Q: The target is a bacterial KaiB domain protein: MNDTSTDAGAKKVWNLRLYIAGDSPKSRAALANLEKMCERHLPGRYTIEVIDLVKRPELAKAHQILAIPTLIREVPEPIKRVIGDLSDESKALLNLDLDALELPGDS

The starting nanobody, numbered sequentially along its chain, is: EVQLVESGGGLVQPGGSLTLSCAASGFTSSISYMAWYRQAPGKKRELVAYIISDGDTDYMKSVKGRFTISRDNAKNSVYLQMNSLRAEDTAVYYCAANSSSRPLLYWGQGTLVTVSS

Here is the predicted structure of the unmutated complex.
Amino acid sequence: MNDTSTDAGAKKVWNLRLYIAGDSPKSRAALANLEKMCERHLPGRYTIEVIDLVKRPELAKAHQILAIPTLIREVPEPIKRVIGDLSDESKALLNLDLDALELPGDS
Amino acid sequence: EVQLVESGGGLVQPGGSLTLSCAASGFTSSISYMAWYRQAPGKKRELVAYIISDGDTDYMKSVKGRFTISRDNAKNSVYLQMNSLRAEDTAVYYCAANSSSRPLLYWGQGTLVTVSS
């Protein structure tokens, strides 16, 4: 795609799914880290759906969830997956293509 | 209590049209994101279209040009005009919304759309 004014993912609202297994410290950390990262980089332009695989175990196979917690960006395409509690924001951003991040170079 | 109530589903022939409506109530802050999702039997739920409070919209590729999402902020309602319907559009359609104060989606009960000759 050569039209940069309409690039996929630019300015779109992100639909995010966070797959967890019960109320664990790792699951709580993943949600907190996800919310913090998204408010910093996508304020007002994301939604989160939390799927508890203890309550809905059939969804692990249906969505190929091999580890918990797992974050999936369903929209925009392409679909992206990040495993873990998102404690390493730089690694999570790289895996989610949050390249529009404006980090201060000297802070 | 937040409620999303869909209506307008039904049986329609290929090439036909339907308008889906969703009325939201019970939100304590302004509604930011409103959207339609659909789920066909045996398939994953998929985003069809969204509209946010600033009027920005987007559509899945297979419905672009055939479906139009709109909202009425005074009524806290979202609409999906579906034209040129095809058999593959057959699904339960779900309304979803969040408020400006939290990112978690609320979901309606769904309305069935069947496209069949």
């Amino acid at each position: 795609m050569n039209d940069t004014s309409t690039d996929a993912g630019a300015k779109k609202v992100w639909n995010l799914r966070l797959y967890i297994a019960g109320d664990s410290p790792k699951s709580r950390a993943a949600l907190a880290n996800l919310e913090k990262m998204c408010e910093r980089h996508l304020p007002g332009r994301y939604t989160i759906e939390v799927i508890d695989l203890v309550k809905r175990p059939e969804l692990a196979k249906a969505h190929q969830i091999l580890a918990i917690p797992t974050l999936i960006r369903e929209v925009p395409e392409p679909i992206k997956r990040v495993i873990g509690d998102l404690s390493d924001e730089s690694k999570a951003l790289l895996n989610l293509d949050l390249d529009a991040l404006e980090l201060p170079g000297d802070s | 209590e937040v409620q999303l109530v869909e209506s307008g589903g039904g049986l329609v022939q290929p090439g036909g049209s339907l308008t889906l409506s969703c009325a939201a109530s019970g939100f304590t802050s302004s509604i930011s994101y409103m959207a339609w999702y659909r789920q066909a039997p045996g398939k994953k739920r998929e985003l069809v279209a969204y509209i946010i409070s600033d009027g920005d919209t987007d559509y899945m590729k297979s419905v672009k040009g055939r479906f139009t999402i709109s909202r009425d902020n005074a009524k806290n309602s979202v609409y999906l005009q579906m034209n040129s319907l095809r058999a593959e559009d057959t699904a339960v359609y779900y309304c979803a919304a969040n408020s400006s104060s939290r990112p978690l989606l609320y979901w309606g009960q769904g309305t069935l759309v069947t496209v069949s000759s």

A: All structures and binding outcomes here are computed predictions, not experimental measurements.

Q: What happens with Y33->I in the binder's CDR1 together with P103->G in CDR3?

A: This design ranks far higher and becomes the current lead. The starting nanobody cannot be placed reliably on the target, whereas I33 now rests against target V13 and T47, and G103 forms a backbone-to-backbone hydrogen bond with target I48. Glycine has the amide hydrogen that proline lacks, which may allow this pairing, but the design does not separate the two substitutions.

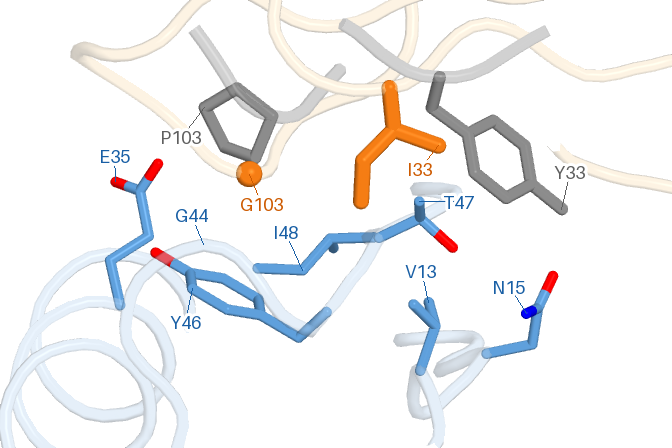
Y33->I and P103->G, with old side chains gray, new ones orange, and target residues, including V13, T47 and I48, blue. These views use one predicted model apiece and draw its polar contacts as dashes; the description keeps to bonds found in a majority of the models.

Q: How does G103->R fare?

A: It is predicted to be strongly deleterious. Glycine's backbone bond to target I48 gives way to a complex with no dependable arrangement. A long side chain may be hard to accommodate where the backbones meet.

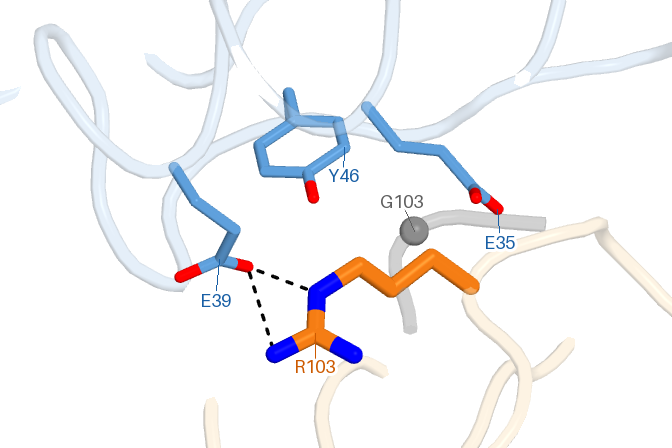
G103->R beside target E35, E39 and Y46.

Q: What about S32->G in CDR1?

A: The modelled interaction gets stronger, so G32 joins the lead. Serine only grazes target G44, glycine makes no lasting contact, and binder L104 loses its packing against target I48. These contacts do not explain the gain, though glycine might let the loop bend more comfortably.

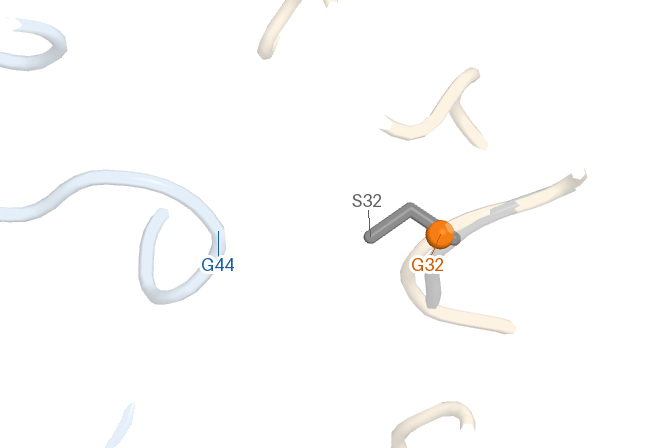
S32->G near target G44.

Q: And Y50->D with I52->L, both in CDR2?

A: The pair is predicted to be neutral, and the lead is unchanged. Both positions still lie against target V13, although the tyrosine's hydrogen bond to that residue's backbone disappears. Either the bond matters little or the substitutions may offset each other.

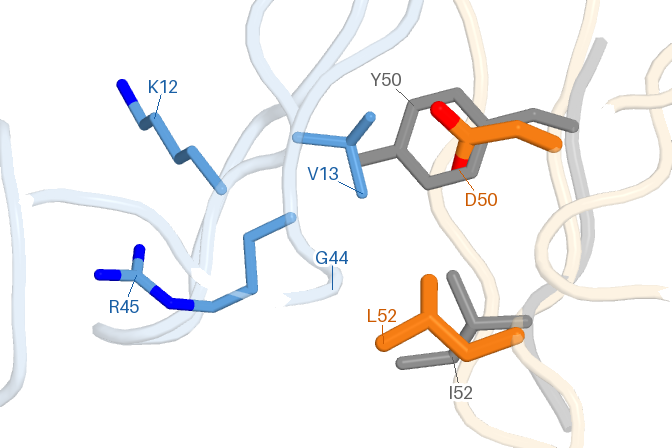
Y50->D and I52->L with target K12, V13, G44 and R45.

Q: What if I52->T is combined with G103->R?

A: That design ranks lower and is set aside. Isoleucine's packing on target V13 dwindles to threonine's glancing contact with target V13 and R45. R103 keeps the backbone bond to target I48 and trades a hydrogen bond to target Y46 for packing on G44 and Y46 and a salt bridge with E39. Added contacts need not improve a design, though neither substitution alone can be blamed here.

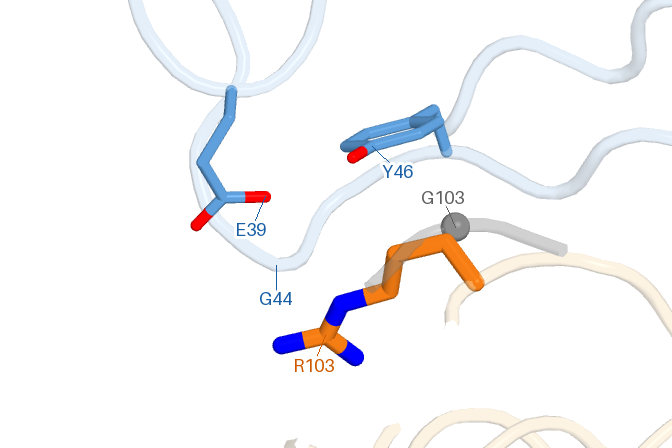
G103->R among target E39, G44 and Y46.

Q: How does Y50->W compare with the current lead?

A: The predicted interaction gets weaker. Tryptophan still covers target V13 but lacks tyrosine's hydrogen bond to its backbone. Since the neutral design containing D50 also lacks that bond, the larger ring may be part of the cost.

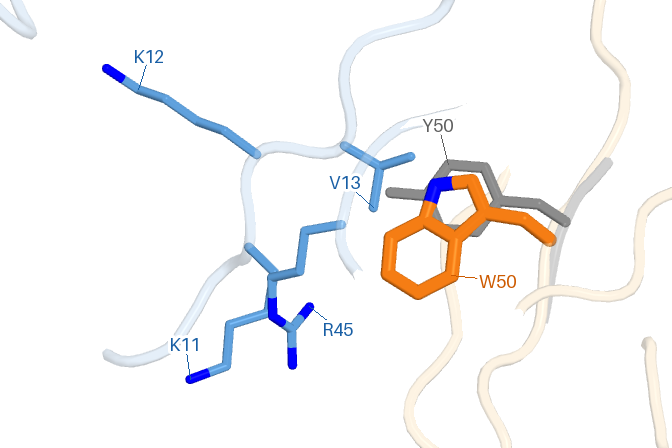
Y50->W alongside target K11, K12, V13 and R45.

Q: In CDR3, what does N98->Q do?

A: It ranks far lower. Asparagine hydrogen-bonds to the backbone of target Y46, while the glutamine design has no reliable placement. The amide is the same, so the extra methylene probably carries it out of position.

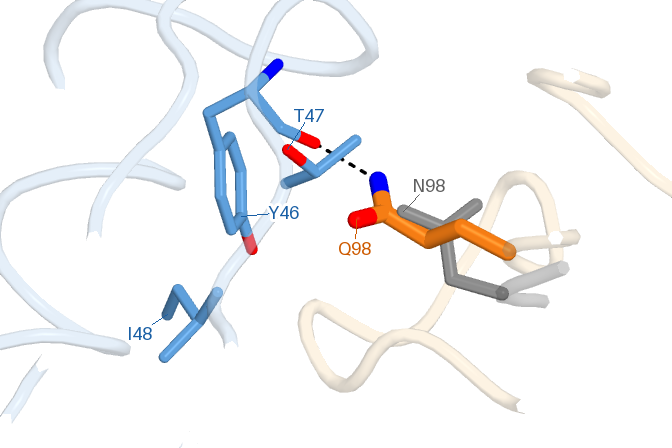
N98->Q near target Y46, T47 and I48.

Q: And N98->S?

A: This is predicted to be deleterious too, though less severely, and N98 stays. Serine loses the bond to target Y46 and finds no stable replacement. With both a longer and a shorter polar residue falling behind, asparagine seems to have the reach this site needs.

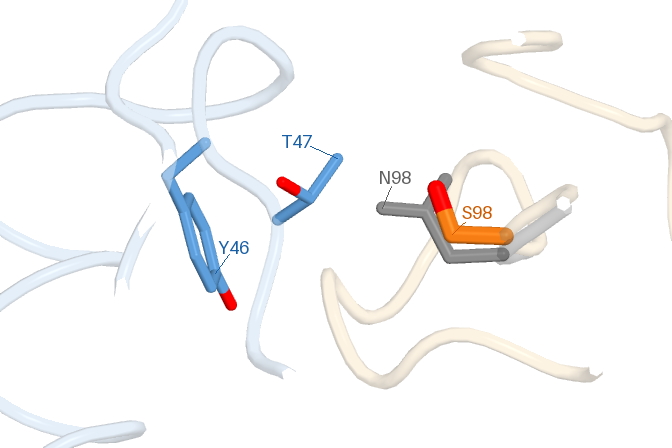
N98->S next to target Y46 and T47.

Q: Back in CDR1, what comes of I33->M?

A: The design falls far below the lead in rank. Isoleucine nestles among target V13, R45 and T47, but with methionine the binding arrangement becomes uncertain. Both are hydrophobic, which suggests that isoleucine's compact, branched shape matters.

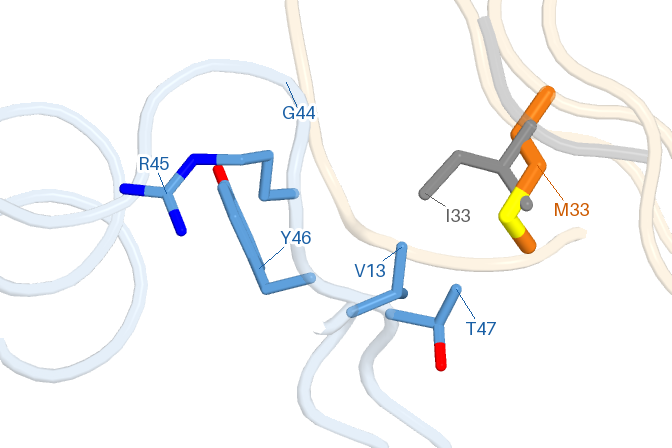
I33->M with target V13, R45 and T47.

Q: What about D56->F in CDR2 plus L105->I in CDR3?

A: Together they weaken the modelled interaction, and neither is kept. Position 56 exchanges a faint contact with target R45 for packing on target K11. I105 retains leucine's packing on target T47 and I48 and its backbone bond to I48, and also reaches E49. Removing a negative charge near an arginine could hurt, as could altered branching at 105.

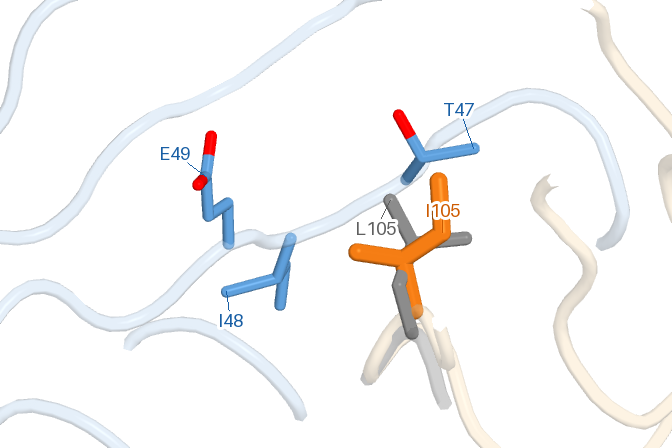
L105->I against target T47, I48 and E49.

Q: How do I33->F and the CDR2 substitution S53->A perform together?

A: They are predicted to be highly deleterious. No trustworthy arrangement emerges to replace the one with I33 on target V13, R45 and T47. Binder S53 has no persistent target contact, so the bulky ring is the likelier cause, although this pair cannot establish that.

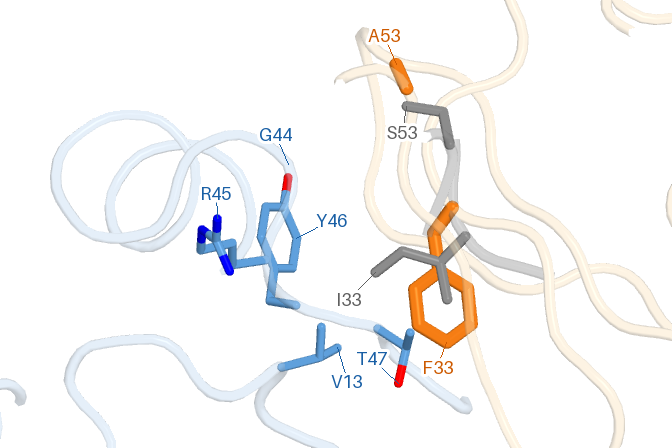
I33->F and S53->A with target V13, R45, Y46 and T47.

Q: What is the effect of L104->V in CDR3?

A: It is predicted to be beneficial and enters the lead. Leucine at this stage packs only on target V50, whereas valine meets target L31, I48 and V50. The shorter, beta-branched side chain appears to fit this hydrophobic patch between helix and strand more snugly.

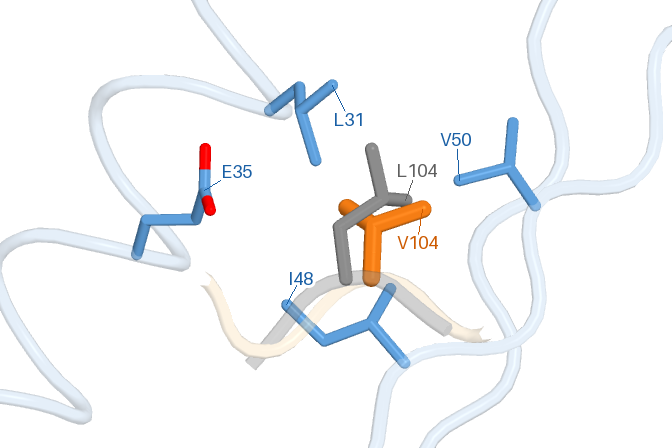
L104->V among target L31, E35, I48 and V50.

Q: And I52->V in CDR2 with S99->T in CDR3?

A: The design ranks higher, and both are carried forward. V52 skims target V13, G44 and R45 just as isoleucine does in the preceding lead, and neither residue at 99 holds a target contact. Elsewhere, binder L105 gains packing on target E49, while binder Y37 loses a hydrogen bond to target N15. The contacts leave the cause of the gain unclear.

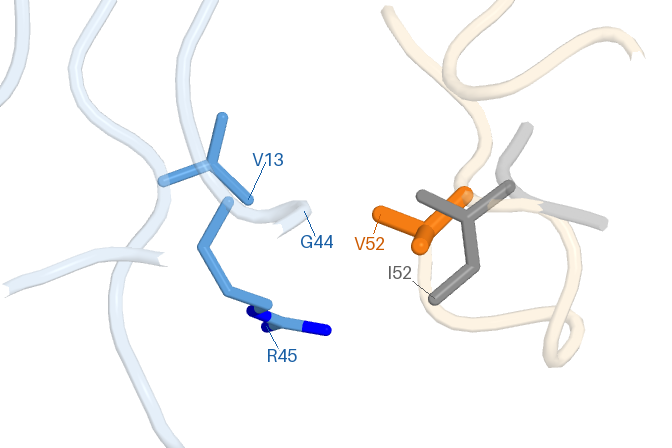
I52->V near target V13, G44 and R45.

Q: What does L105->Y change?

A: The modelled interaction gets much weaker. Tyrosine preserves the backbone bond with target I48 and the packing on T47, but gives up leucine's packing on I48 and E49. Binder I33 also loses touch with target Y46. The large, flat ring probably sits poorly along this strand.

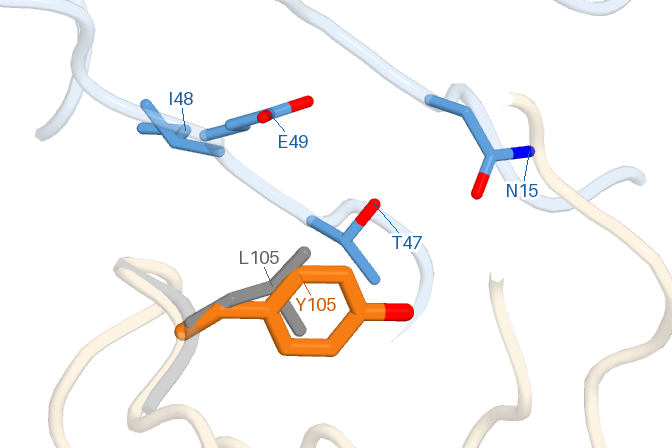
L105->Y beside target N15, T47, I48 and E49.

Q: What if I33->Y restores the starting residue?

A: It ranks far below the current lead. Tyrosine keeps target V13 and T47 but loses R45 and Y46. Binder L47 and V104 also come away from target N15 and L31, respectively, and binder D54 loses its salt bridge to target R45. This isolates the value of isoleucine and suggests that the ring shifts the wider interface.

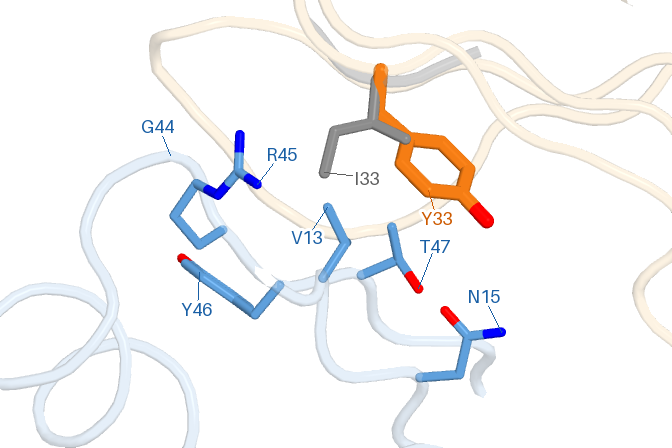
I33->Y with target V13, N15, R45, Y46 and T47.

Q: And I33->F by itself?

A: It is predicted to be strongly deleterious, so I33 remains. Like tyrosine, phenylalanine holds only target V13 and T47, and binder V104 again parts from target L31. The trouble therefore seems to be the ring's shape more than tyrosine's hydroxyl.

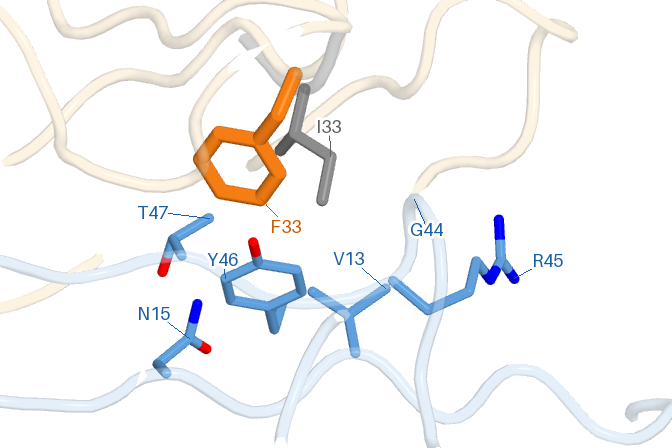
I33->F amid target V13, R45, Y46 and T47.

Q: Which design is best overall?

A: The one carrying S32->G, Y33->I, I52->V, S99->T, P103->G and L104->V. It ranks far higher than the start, and its interface is predicted with confidence: EVQLVESGGGLVQPGGSLTLSCAASGFTSSIGIMAWYRQAPGKKRELVAYIVSDGDTDYMKSVKGRFTISRDNAKNSVYLQMNSLRAEDTAVYYCAANTSSRGVLYWGQGTLVTVSS

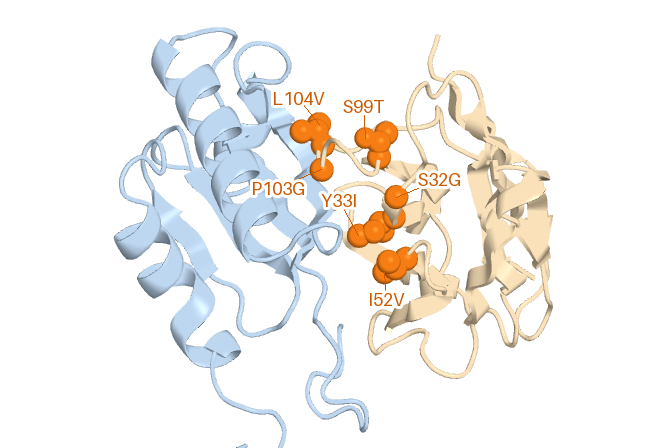
The whole final complex, with the target pale blue, the binder pale orange, and side chains that differ from the start as orange spheres.

Q: What does this target want from a binder?

A: The predictions favor a CDR3 that pairs with the target strand around I48, using the backbones of binder G103 and L105, with asparagine at 98 reaching the backbone of target Y46. Around that pairing, they favor branched aliphatic side chains: isoleucine at 33 against target V13 and R45 through T47, valine at 104 against target L31, I48 and V50, and leucine at 105 along target T47 through E49. Glycine at 32 and the V52 and T99 pair are also preferred, for less evident reasons.

Salt bridges surround this core in the final model. Binder D54 and D56 meet target R45, while binder R102 meets target E35, and framework K44, R45 and K61 meet target E74, E49 and E77, respectively. No design isolates their contributions.

The predictions argue against aromatic residues or methionine at binder position 33, tryptophan at 50, glutamine or serine at 98, arginine at 103 and tyrosine at 105. Close fit and backbone pairing appear to count for more than added bulk.